# Side-chain swaps in a nanobody against a bacterial carrier domain

The target was a bacterial carrier domain-containing protein.

Target sequence: MNTAASVKEILIDVLQLSSDVEFDEETPLLGAIPEFDSMAVVTVLTSIEDTFGVEVDDDEISADIFETFGALCAFVETKV

Starting nanobody, numbered sequentially along the chain: QVQLQESGGGLVQPGGSLRLSCAASGFRIGLFTVSWVRQAPGEGREWVSSIIPLLGEIYYADSVKGRFTIARDNVKNTLYLLMDSLKSDDTAVYYCARADEFRPGAELDYWGQGTQVTVSS

All structures and binding effects described here were computed with a model, not measured.

## CDR2 and CDR1

Trial 1 put the swap L54N into the binder's CDR2 loop, which was predicted to make binding weaker. In the starting design, L54 rested against the target's L30, S62 and A63. Asparagine is close to leucine in size, but it ends in a polar amide that needs hydrogen-bond partners when buried, and this partly nonpolar patch probably suited it poorly. The variant could not be placed reliably on the target, so its own contacts were unknown. L54 stayed.

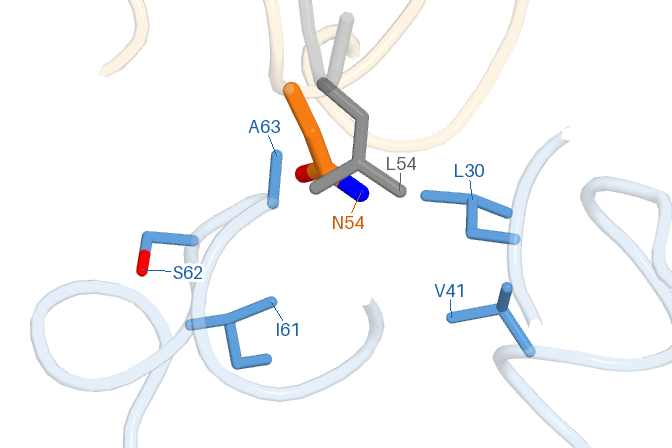
L54N laid onto the earlier design's pose, with the old side chain in gray, the new one in orange, and target residues L30, V41, I61, S62 and A63 in blue. Only one of the repeated predictions is pictured each time, with dashes for its possible hydrogen bonds; the text counts only contacts that most of the models share.

In trial 2, the CDR1 swap T33I lowered the predicted affinity for the target. T33 only grazed the target's S38, and the variant had no dependable pose, so the contacts did not explain the loss. Threonine's hydroxyl or smaller size may have mattered to the shape of the loop. The starting design remained the best design so far.

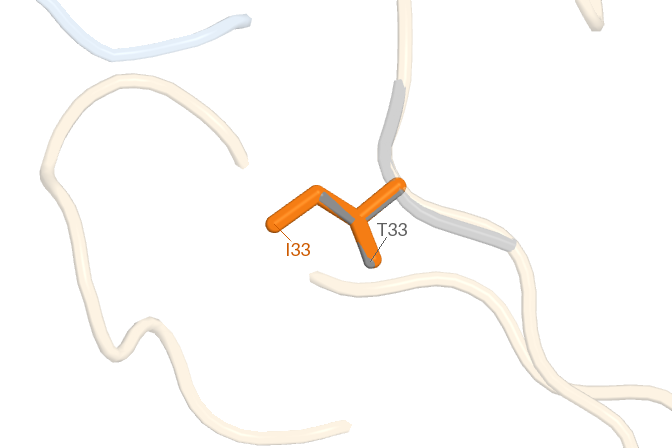
T33I laid onto the earlier design's pose, with no target residue near enough to be drawn.

Trial 3 tested G30F, also in CDR1. Judged against the best design so far, this variant's modelled hold on the target was far firmer. Glycine, which has no side chain, had made no lasting contact, whereas phenylalanine lay against the target's I61. Covering that hydrophobic side chain with a ring was the likely source of the gain. Elsewhere, the binder's D100 now sat near the target's D37, bringing like charges together. G30F was carried forward.

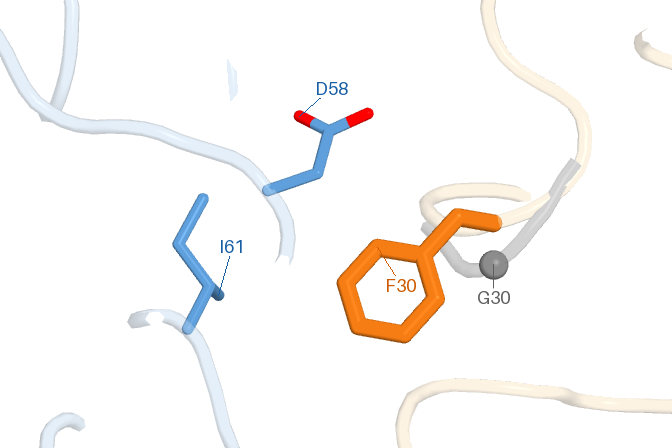
G30F beside target residues D58 and I61.

## Around the target's D37, S38 and M39

In trial 4, D100N in CDR3 made predicted binding stronger. D100 had used its backbone to hydrogen-bond with the backbone and side chain of the target's S38, while its negative charge lay close to D37. N100 preserved the bonds to S38, added hydrogen bonds to D37 and to the backbone of M39, and fitted snugly against both of those residues.

Asparagine has nearly the shape of aspartate, but it is neutral and can donate hydrogen bonds. The swap therefore seemed to turn a repulsion into an attraction with little disturbance to the loop. N100 joined F30 in the best design so far.

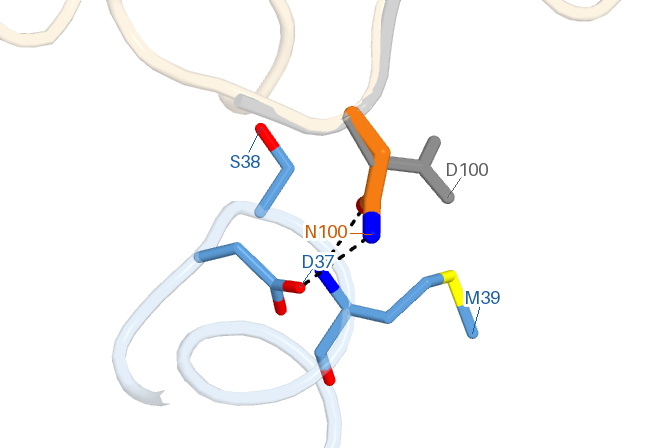
D100N beside target residues D37, S38 and M39.

Trial 5 introduced F32S into CDR1, and binding was expected to be far weaker. The ring of F32 had covered the target's S38, M39 and V42, all on a helix. Serine is small and polar, so it presumably could neither fill that space nor shield the methionine and valine from water. No reliable complex emerged, and F32 was retained.

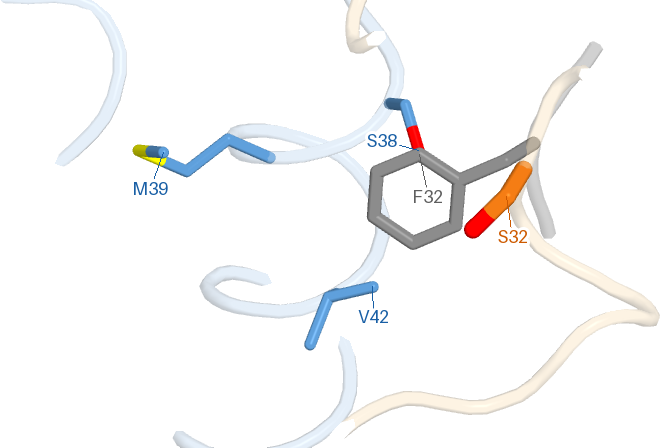
F32S beside target residues S38, M39 and V42.

In trial 6, F32V and N100D together sharply reduced the computed affinity, leaving the binder's placement uncertain. Valine is hydrophobic, but it may have been too short to span the target's S38, M39 and V42 as the ring had. N100D removed the amide that bonded to the target's D37 and restored a negative charge. Either change could have hurt, and this trial could not apportion the loss between them. Neither was kept.

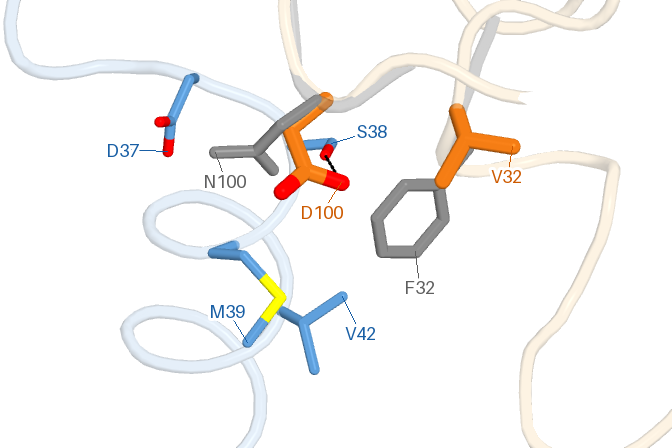
F32V and N100D with target residues D37, S38, M39 and V42.

Trial 7 made the swap F102K in CDR3. Compared with the best design so far, the variant's predicted grip was much looser. F102 had nestled among the target's L30, D37, S38 and V41. A lysine might look attractive so near the acidic D37, but the model found no convincing arrangement for the variant. The likelier need here was a broad nonpolar surface to lay over the leucine and valine, which a flexible, charged side chain supplies poorly. F102 stayed.

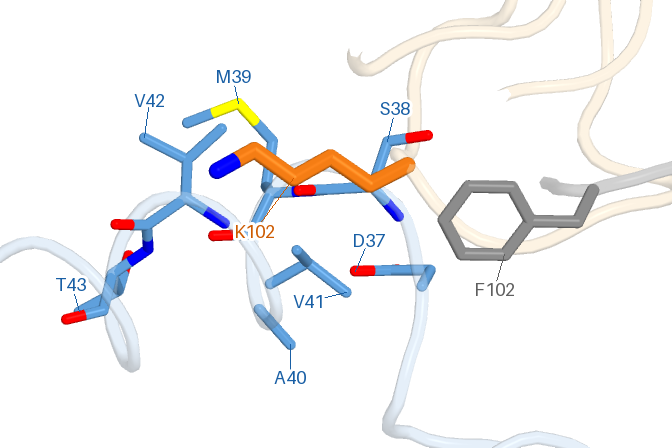
F102K laid onto the earlier design's pose, with target residues D37 through T43.

## CDR1 and CDR3 near the target's aspartates

In trial 8, F30R made modelled binding far weaker. In the best design so far, the binder's F30 leaned on both D58 and I61 of the target. Arginine gave up that packing and hydrogen-bonded to the backbone of those residues, forming no salt bridge with D58. Hydrogen bonds at a protein surface often gain little, because they replace bonds to water, and these apparently did not repay the lost hydrophobic contact. The swap was dropped.

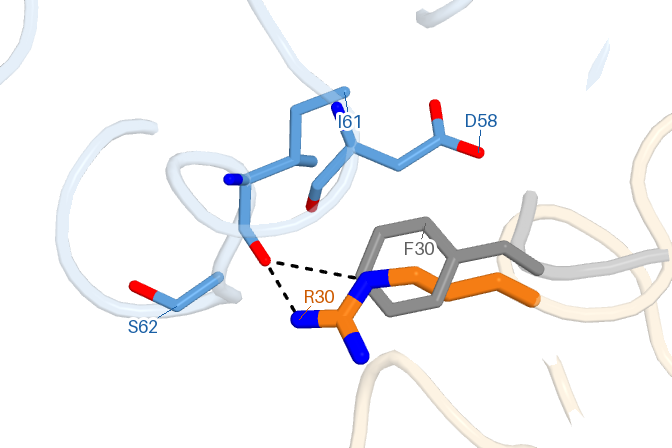
F30R beside target residues D58, I61 and S62.

Trial 9 added E101K to CDR3, which was predicted to leave binding about the same. E101 had no consistent contact with the target, while K101 formed a salt bridge with the target's D37 and a hydrogen bond to the backbone of P34. These new contacts did not account for the unchanged result. Perhaps the cost of immobilizing a lysine and stripping away its water cancelled their benefit. The best design so far kept E101.

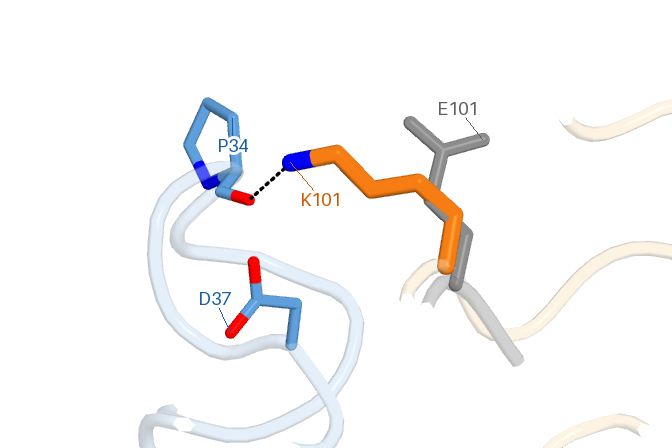
E101K beside target residues P34 and D37.

In trial 10, the paired CDR1 swaps R28K and F30L raised the predicted affinity. K28 lay against the target's D58 and formed a salt bridge with it, just as R28 had. The binder's new L30 touched the target's D58 and I61, just as F30 had.

Each swap preserved the character of its position, positive at 28 and hydrophobic at 30, and the unchanged partners offered no clear reason for the gain. A subtly better fit was possible, but neither swap was tested alone, so neither could take the credit. Both were carried forward alongside N100.

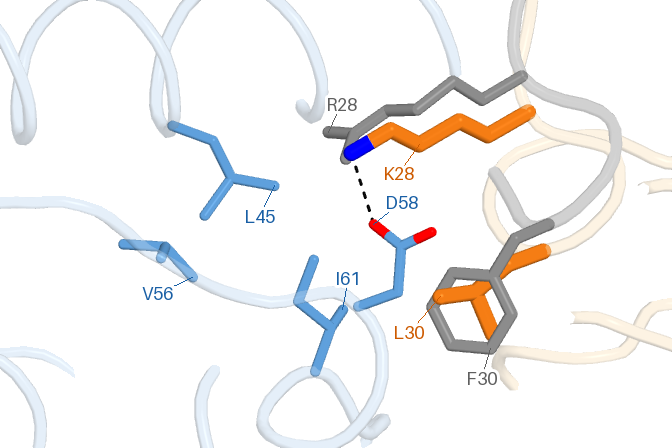
R28K and F30L with target residues L45, V56, D58 and I61.

## The loops beside the target's S38

Trial 11 tested F32D. Set against the best design so far, this variant had a far looser computed hold on the target. Aspartate replaced the ring that had covered the target's S38, M39 and V42 with a short, charged group. Burying a carboxylate against methionine and valine is costly, although the loss of the ring alone may have been enough, given the similar result with neutral serine. The variant had no trustworthy pose and was discarded.

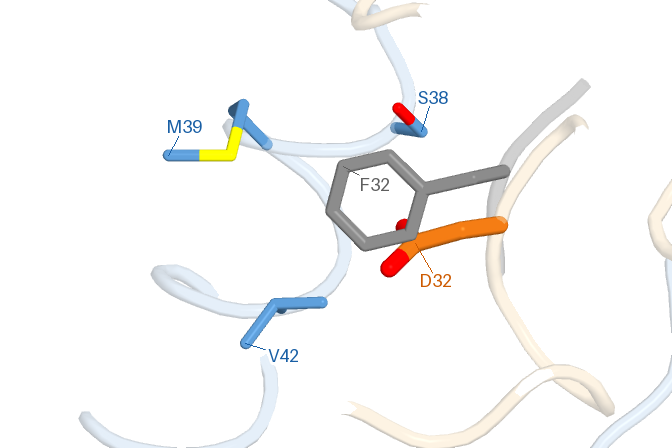
F32D beside target residues S38, M39 and V42.

In trial 12, F32T with T33S made predicted binding much weaker. Both side chains became smaller: position 32 lost the ring that met the target's S38, M39 and V42, and position 33, which only brushed S38, lost a methyl group. The model could not settle on a bound arrangement. Earlier single swaps made the loss of F32 the natural suspect, but T33I had shown that its neighbor was sensitive too. Both original residues stayed.

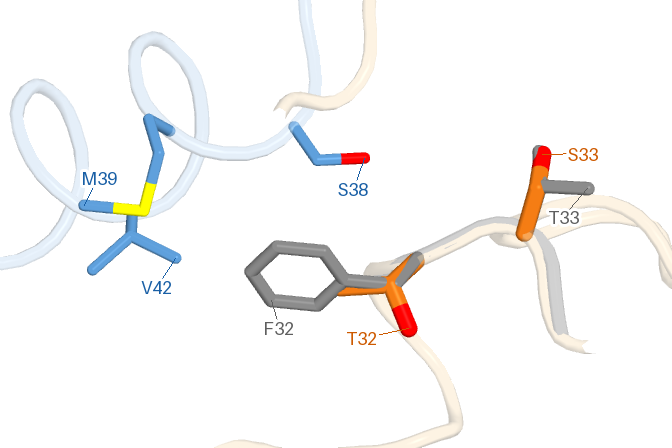
F32T and T33S laid onto the earlier design's pose, with target residues S38, M39 and V42.

Trial 13 brought E101N into the binder, and binding was expected to weaken. E101 had lacked a steady partner, and N101 made only glancing contact with the target's S38. The more telling changes were on either side, where the binder's N100 lost a hydrogen bond from its backbone to S38 and F102 lost contact with the target's V41.

Since lysine had been tolerated at 101, removing the negative charge was unlikely to be the cause. The shorter asparagine, with its different backbone preferences, may instead have shifted the loop and displaced its neighbors. E101 was retained.

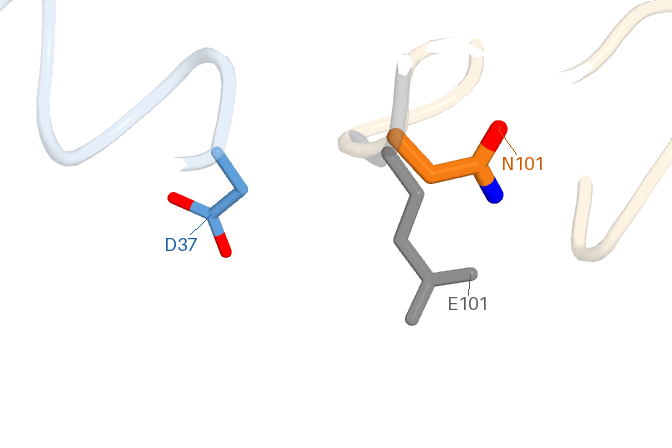
E101N beside target residue D37.

## The target's D58 to A63 stretch and its surroundings

In trial 14, L54N, now made in the design carrying K28, L30 and N100, severely compromised the predicted affinity. Here L54 sat against the target's V41, S62 and A63, and its backbone hydrogen-bonded with that of A63. As in trial 1, the asparagine variant could not be positioned with confidence, again suggesting a poor match between an amide and a partly nonpolar patch. The larger penalty might have reflected a leucine that was better seated in this design. L54 stayed.

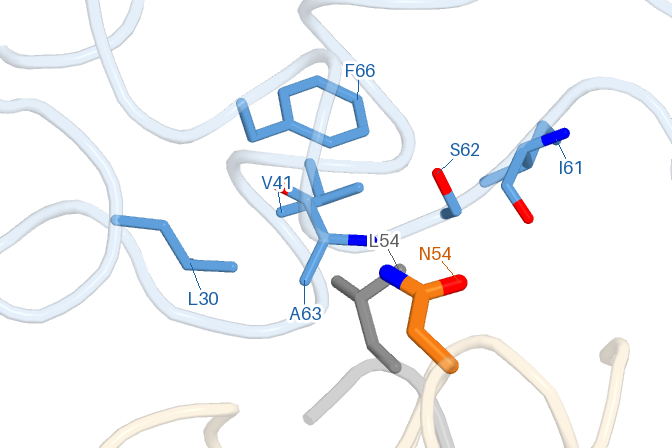
L54N laid onto the earlier design's pose, with target residues L30, V41, I61, S62, A63 and F66.

Trial 15 combined K28N and F32M. Relative to the best design so far, the modelled hold was far looser, and the bound geometry was unresolved. Asparagine lacks the charge and reach with which K28 had formed its salt bridge to the target's D58. Methionine is hydrophobic and fairly large, but it offers no flat, rigid face to the target's S38, M39 and V42. Neither swap was isolated, so whether methionine alone could serve at 32 remained open. The pair was rejected.

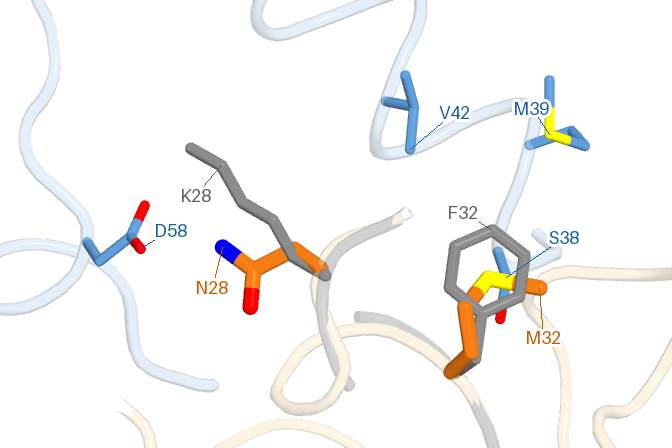
K28N and F32M laid onto the earlier design's pose, with target residues S38, M39, V42 and D58.

In trial 16, L54F together with F102N made computed binding far weaker. Phenylalanine kept position 54 hydrophobic but may have been too bulky for leucine's place against the target's V41, S62 and A63. Asparagine at 102 removed the ring that had met the target's L30, D37, S38 and V41, and replacing that ring had already been costly in F102K. With no credible pose and both swaps made at once, their effects could not be separated. Neither was adopted.

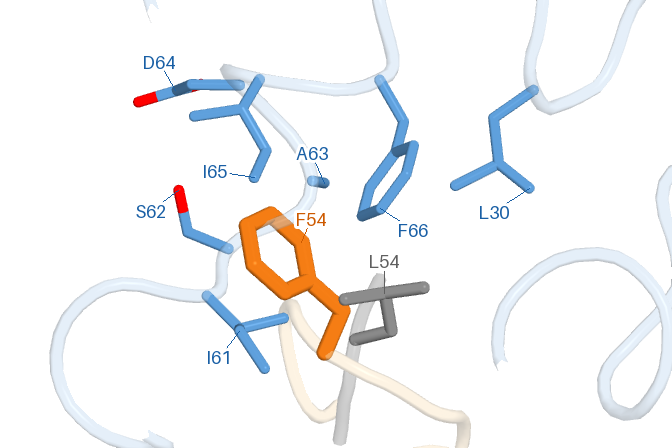
L54F laid onto the earlier design's pose, with target residues L30 and I61 through F66.

## The whole interface

The best design overall came from trial 10 and differed from the start by R28K, G30L and D100N. It was predicted to bind far better than the starting nanobody, and its interface was modelled with confidence.

Final sequence: QVQLQESGGGLVQPGGSLRLSCAASGFKILLFTVSWVRQAPGEGREWVSSIIPLLGEIYYADSVKGRFTIARDNVKNTLYLLMDSLKSDDTAVYYCARANEFRPGAELDYWGQGTQVTVSS

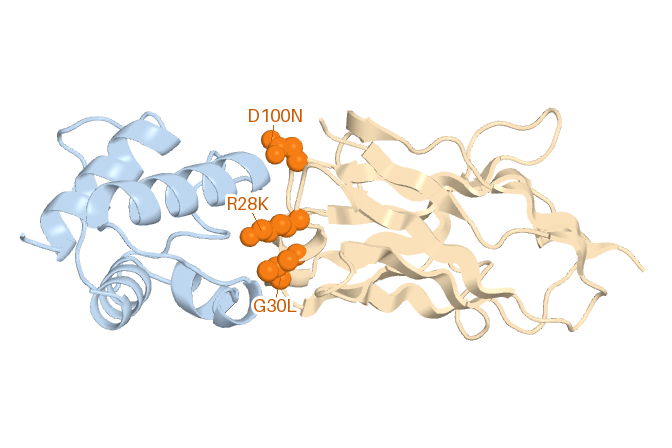
The final complex, with the target in pale blue, the binder in pale orange and the side chains that differ from the start as orange spheres.

The predictions favored a binder that surrounded the target's S38 with hydrophobic side chains and hydrogen bonds. Aromatic F32 covered the target's M39 and V42, aromatic F102 covered its L30 and V41, and L54 fitted against V41, S62 and A63. At binder position 100, a neutral amide able to bond with the target's D37 was preferred to an acid. Position 30 did best with a hydrophobic side chain on the target's I61, and the best design paired leucine there with a positive K28 facing D58. The binder's L31 also contacted S38, V42 and L45, but it was never varied.

The predictions argued against small or polar residues at 32, lysine at 102, asparagine at 54, and glycine or arginine at 30. They also disfavored isoleucine at 33 and asparagine at 101, although those positions had little direct contact. Adding a positive charge near the target's aspartates brought no predicted gain, and it was very costly where it replaced hydrophobic packing.